Changing a minibinder against a phage tail tube assembly chaperone

The target is a phage tail tube assembly chaperone from Weissella hellenica, possibly just one domain of it.

Target sequence: MNILFKELSAKPFEVKGSVKNLKKTYAIQLKLANMQEVSEQNPVESLKNMMEALNELSAYIVDILHLSKPQQEKLEDLSQNNLMRIT

Starting binder: EEEEEEEEEEEAFSFLLDLLSKDEIESLLDELKKNPSSPEIKKKVKKFLKSYQSAFASILNFLKSLFFQEKAERKKEKKKEKKKKKKKKNN

Folding the sequences together gives this model.
Amino acid sequence: MNILFKELSAKPFEVKGSVKNLKKTYAIQLKLANMQEVSEQNPVESLKNMMEALNELSAYIVDILHLSKPQQEKLEDLSQNNLMRIT
Amino acid sequence: EEEEEEEEEEEAFSFLLDLLSKDEIESLLDELKKNPSSPEIKKKVKKFLKSYQSAFASILNFLKSLFFQEKAERKKEKKKEKKKKKKKKNN
């Protein structure tokens, strides 16, 4: 399976439909789902959980796409500057 | 399934950049630390979290679909025809 992430690379990333990768996808789905169920009555706790969820998602993207160090740094840089969004 | 996009592949990950912005989360946390009882700040946080919950649900569904797209449902024929004929036949 090929995934295109143009901001990181012009070439598609190859993701294998292996059992190992499926397990990683399920693991991140469980983590994100658990963080979504955290009580929204505690806004500080909810924001902290959201920050962790974003970190876990970024780590998952790095892992599943096998990003190089420069690509990892680019992903983090884009995440920090995404509010400005340079198209 | 007729979820063939006119794009070549999937470029869904580009939209994740809007969701991965940590600056807004840090700003909201800072506001809450200064004014923990402010109803205005709590309202902003709730609105922000609600939009993120929606986005996370979409991301989860998209991540699941990445592996479903590899199953036979894609049909080799449809994929081959899309690449070959759609480029010319759409005229």

Every structure and binding effect here is a computer prediction, not a measurement.

Does the binder gain or lose predicted affinity with serine 21 to asparagine and tyrosine 52 to lysine? It gains. Loop residue 21 trades packing against target Asn82 for light contact nearby, and Lys52, in the third helix, keeps target Met50 but releases Leu54. New backbone hydrogen bonds to target Leu4 and Ser79 may explain more than either side chain does. Both changes enter the baseline.

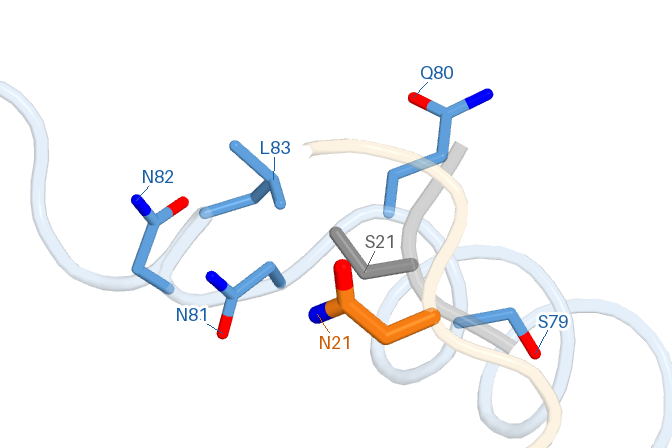
Serine 21 to asparagine beside target Ser79 to Leu83, with the old side chain gray, the new one orange and target residues blue. Dashes in these pictures mark polar contacts in a single prediction; the discussion ignores those that don't recur across predictions.

Do glutamate 8 to proline and glutamine 53 to arginine strengthen the binder's hold? No, predicted binding stays roughly level, and the baseline stands. Position 8, in the first helix, loses its hydrogen bond to target Asn2. Position 53, in the third, loses both target Met50 and a hydrogen bond to the Met35 backbone. These contacts seem dispensable, or are offset by new packing elsewhere.

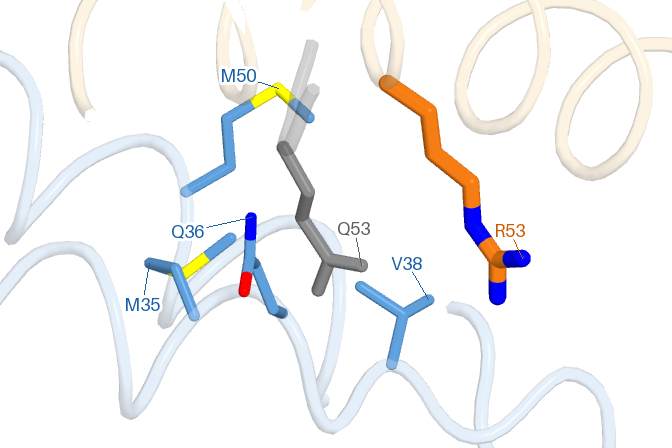
Glutamine 53 to arginine near target Met35, Gln36 and Met50.

Are leucine 20 to valine and phenylalanine 56 to aspartate harmful or helpful? Harmful, the prediction suggests, so both are dropped. Val20, in the first helix, keeps target Leu57 but loses Ser58. Asp56 abandons the ring's contacts with target Ile28, Leu32, Ala53, Leu54 and Leu57 for Gln29 and Ala33, and the binder shifts. A charge probably suits that greasy patch poorly.

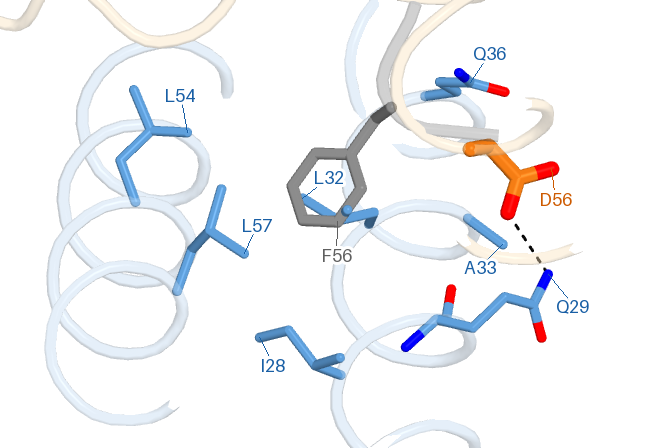
Phenylalanine 56 to aspartate among target Ile28, Gln29, Leu32 and Leu57.

With glutamine 53 to lysine and lysine 71 to tyrosine, does affinity rise or fall? It is predicted to rise. Lys53 preserves the hydrogen bond to the target's Met35 backbone and exchanges Met50 for Leu32. Late in the third helix, position 71 goes from no stable contact to resting on target Gly17 and Val19, plausibly because a flat ring covers that surface well. The baseline takes both.

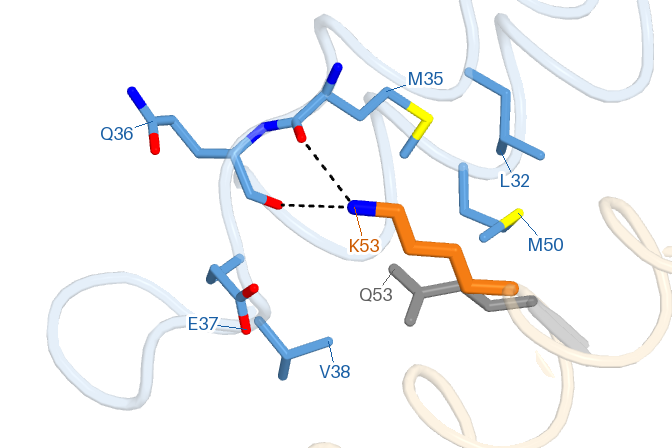
Glutamine 53 to lysine beside target Leu32, Met35 and Met50.

Is the hold stronger after glutamate 9 to methionine, phenylalanine 67 to leucine and phenylalanine 68 to glutamate? Yes, modelled binding strengthens. Position 9, which only brushed target Asn2, now lies against Ile3 and Leu4. Leu67 keeps target Leu22, adds Asn21 and gives up Met1, Val15 and Ile64. Position 68 swaps packing on target Leu22 for a hydrogen bond to Tyr26. All three carry forward, with their separate contributions unknown.

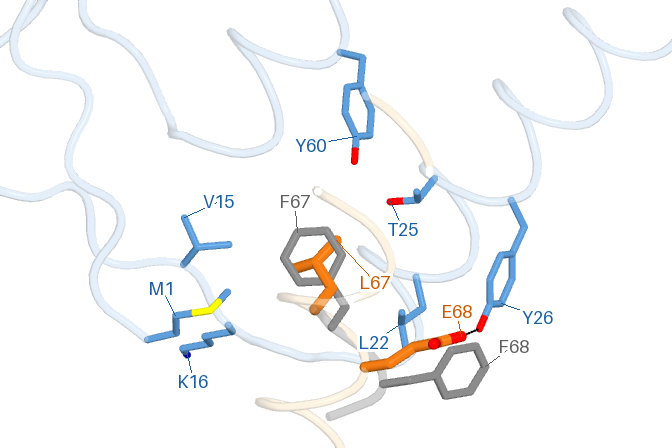
Phenylalanine 67 to leucine and phenylalanine 68 to glutamate near target Leu22 and Tyr26.

Do leucine 49 to isoleucine and leucine 60 to phenylalanine, both in the third helix, harm or help? They appear to harm predicted binding, and neither is kept. Ile49 retains target Met50 but exchanges Ser46 and Leu47 for Val38. Phe60 adds target Leu32, Leu57 and Tyr60 to Ile28 and Gln29, while binder Phe56 loses Ile28. The larger ring may crowd its neighbor.

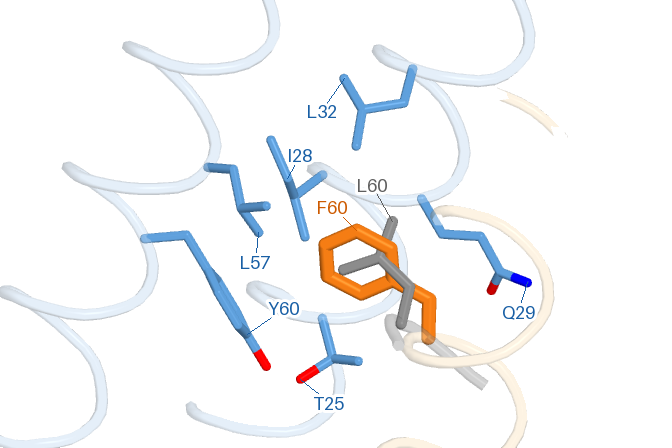
Leucine 60 to phenylalanine among target Ile28, Gln29, Leu32 and Tyr60.

Is affinity gained or lost with phenylalanine 13 to methionine and phenylalanine 56 to valine? Neither; computed affinity is about the same, so the baseline stays. Met13, in the first helix, holds target Phe5 but loses Ile3, and Val56 touches only target Leu32. Compared with the aspartate round, this hints that hydrophobic character matters more than size at 56, though the accompanying changes differ.

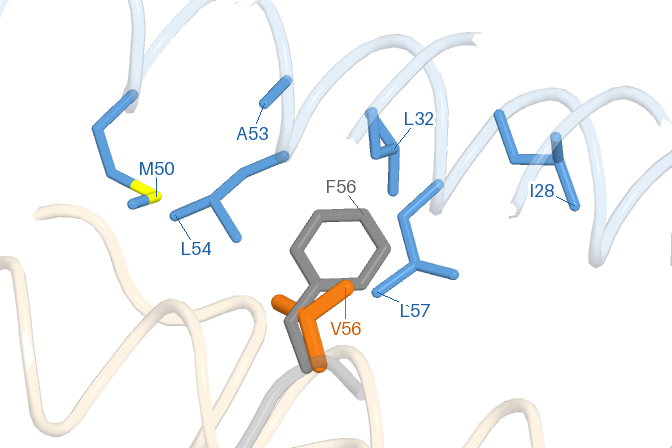
Phenylalanine 56 to valine facing target Leu32, Ala53 and Leu57.

Do leucine 32 to histidine, leucine 63 to methionine and leucine 67 to glycine tighten the hold? No, predicted binding gets much weaker, and the set is discarded. His32, in the second helix, keeps target Val44 but loses Pro43. Position 63 goes from grazing target Tyr60 to packing against it, with a backbone hydrogen bond to Gln29. Gly67 has no side chain to cover target Asn21 and Leu22, and glycine destabilizes helices, making it a likely culprit.

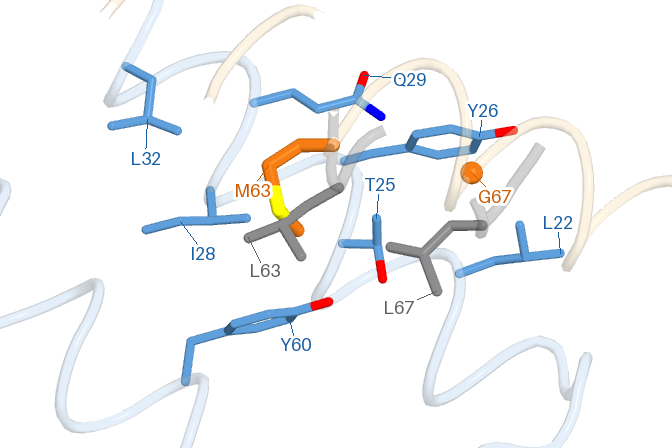
Leucine 67 to glycine and leucine 63 to methionine near target Leu22, Gln29 and Tyr60, with the old binder laid onto the new pose.

Are leucine 17 to valine and glutamate 70 to isoleucine helpful or harmful? Apparently harmful in the model, leaving the baseline in place. Val17, in the first helix, still meets target Phe5, Glu7 and Leu78. Ile70, in the third, keeps target Met1 and trades Gly17 for Val15, Asn21, Leu22 and Thr25. The binder shifts and its Glu10 loses a salt bridge to target Lys6, so the added packing may cost fit elsewhere.

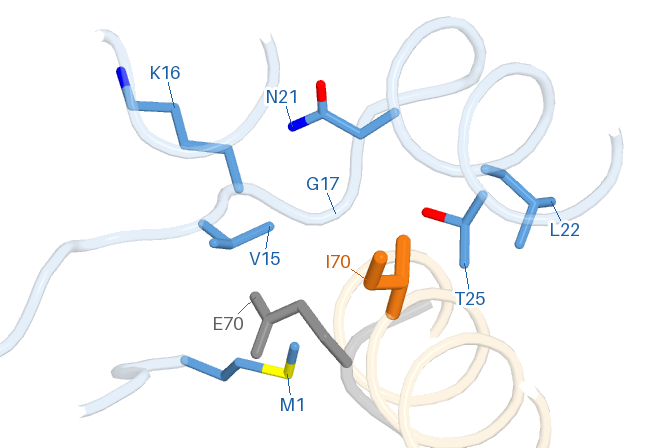
Glutamate 70 to isoleucine near target Met1, Val15 and Leu22, with the old binder laid onto the new pose.

Does the variant with leucine 17 to histidine and lysine 42 to aspartate gain or lose affinity? It loses predicted affinity and is set aside. His17 keeps target Leu78 but loses Phe5 and Glu7, perhaps because a polar ring fits poorly between hydrophobic residues. In the third helix, the shorter Asp42 hardly reaches target Pro43, where lysine rested.

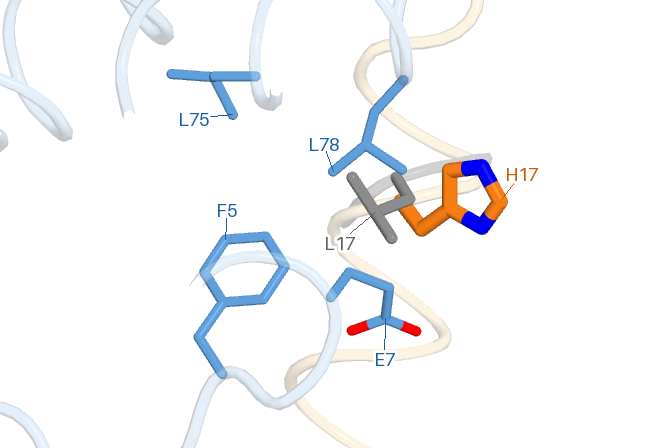
Leucine 17 to histidine beside target Phe5, Glu7 and Leu78.

Do leucine 29 to methionine and glutamate 70 to methionine strengthen binding? No, it is predicted to weaken, and neither stays. Met29, in the second helix, keeps target Leu47 but exchanges Val44 for Met51. Met70 extends beyond target Met1 and Gly17 to Asn21 and Leu22. As with isoleucine there, the binder shifts, suggesting that a hydrophobic residue at 70 may pull it out of place.

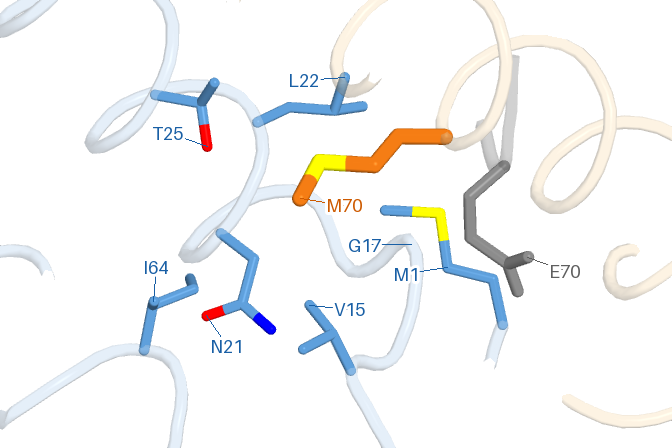
Glutamate 70 to methionine near target Met1, Gly17 and Leu22, with the old binder laid onto the new pose.

Are leucine 63 to methionine and glutamate 70 to aspartate harmful or helpful? Helpful, by the prediction. Met63 settles against target Tyr60, which leucine only grazed. Asp70 keeps glutamate's contacts with target Met1 and Gly17 and adds hydrogen bonds to their backbones, so the shorter acid seems better placed. Both join the baseline.

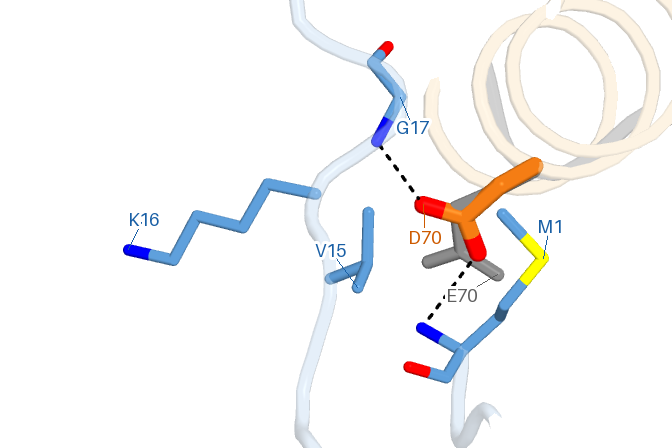
Glutamate 70 to aspartate beside target Met1 and Gly17.

Does affinity go up or down with leucine 60 to phenylalanine and glutamate 68 to lysine? Computed affinity goes down, and the baseline holds. Phe60 again spreads onto target Leu32, Leu57 and Tyr60, while Lys68 keeps the hydrogen bond to target Tyr26 and adds Leu22. Far away, binder Met9 loses target Ile3 and Leu4. The local contacts do not explain the decline, but Phe60 is common to two weaker variants.

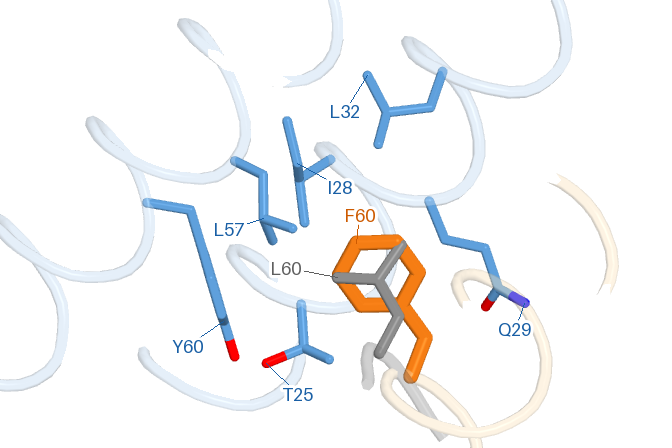
Leucine 60 to phenylalanine near target Leu32, Leu57 and Tyr60.

Do aspartate 23 to asparagine and methionine 63 to isoleucine improve the grip? No, modelled binding stays about where it was, and neither is adopted. Asn23, in the second helix, loses aspartate's hydrogen bond to target Asn81, apparently at little cost. Ile63 meets target Tyr60 as methionine does, suggesting that either can serve.

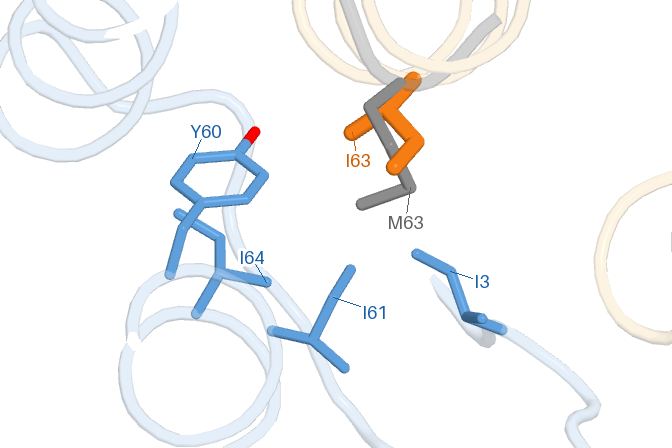
Methionine 63 to isoleucine beside target Tyr60 and Ile61.

Do leucine 19 to tyrosine, lysine 42 to asparagine and leucine 67 to glutamine help or harm? They are predicted to do considerable harm, and all are dropped. Tyr19, in the first helix, keeps target Leu54 and Leu57, while Asn42 only skims target Pro43. Gln67 retains target Leu22 but loses Gly17 and Asn21, and the binder shifts. Together with the glycine round, this suggests that 67 needs a hydrophobic side chain.

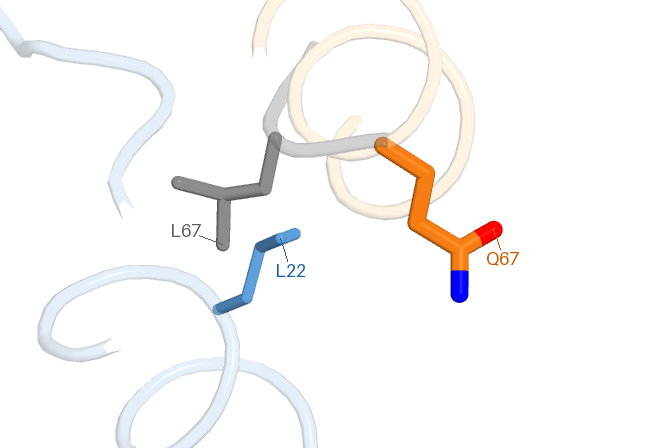
Leucine 67 to glutamine beside target Leu22, with the old binder laid onto the new pose.

With valine 45 to alanine and leucine 49 to valine, is affinity gained or lost? Neither; predicted affinity is essentially unchanged, as is the baseline. Ala45, in the third helix, loses target Pro43, and Val49 trades target Met50 for Val38. Both still touch target Leu47, which Ile49 did not, and that may be why smaller residues suffice.

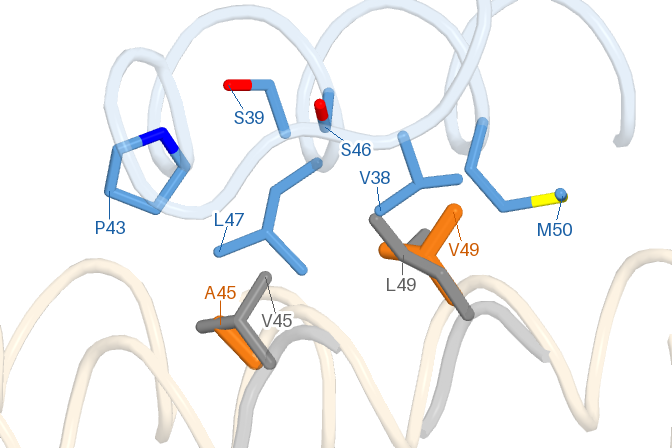
Leucine 49 to valine and valine 45 to alanine around target Pro43, Leu47 and Met50.

Do glutamate 10 to glutamine and leucine 17 to isoleucine strengthen the hold? No, computed binding is roughly level, so neither is kept. Gln10, in the first helix, gives up the salt bridge to target Lys6, which therefore looks expendable. Ile17 preserves contact with target Phe5, Glu7 and Leu78; unlike valine or histidine, it matches leucine in both size and greasiness.

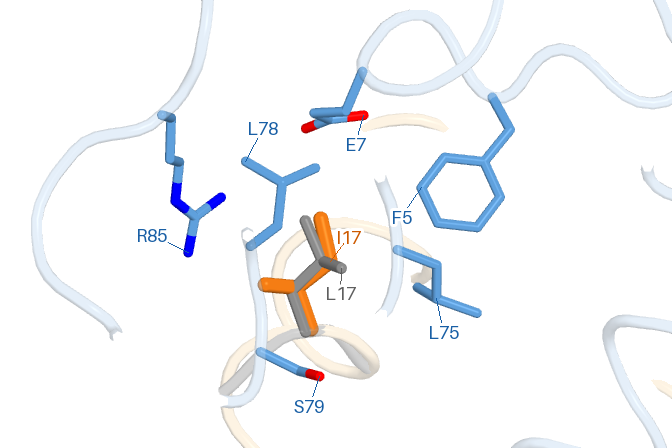
Leucine 17 to isoleucine among target Phe5, Glu7 and Leu78.

The best design is the baseline from round twelve, carrying Met9, Asn21, Lys52, Lys53, Met63, Leu67, Glu68, Asp70 and Tyr71. It is predicted to bind far better than the start, with a confidently modelled interface.

Final binder: EEEEEEEEMEEAFSFLLDLLNKDEIESLLDELKKNPSSPEIKKKVKKFLKSKKSAFASILNFMKSLLEQDYAERKKEKKKEKKKKKKKKNN

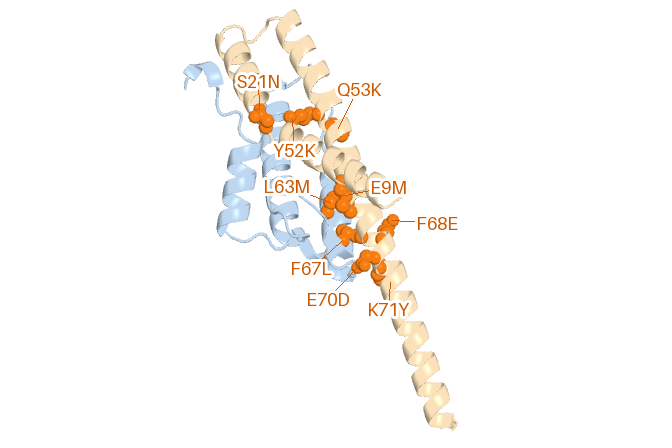
The final complex, with the target pale blue, the binder pale orange and side chains that differ from the start as orange spheres.

What does this target want from a binder? The predictions favor broad hydrophobic coverage, though every round combines changes, so preferences at single positions are inferred. Binder positions 9, 13, 16 and 17 cover target Ile3 to Phe5, with a leucine-sized aliphatic residue favored at 17. Binder leucines 19 and 20 meet target Leu57, while nonpolar residues at 25, 28, 29, 45, 48 and 49 surround target Leu47. Along the binder's third helix, the predictions favor a nonpolar residue at 56, leucine at 60, methionine or isoleucine at 63, leucine at 67 and tyrosine at 71.

Polar residues fit where they find partners: binder Lys53 with the target's Met35 backbone, Glu68 with target Tyr26, and Asp70 with the target backbone at Met1 and Gly17. The modelled outcomes argue against valine or histidine at binder position 17, aspartate at 56, phenylalanine at 60, glycine or glutamine at 67, and hydrophobic residues at 70, even where a replacement touches more of the target.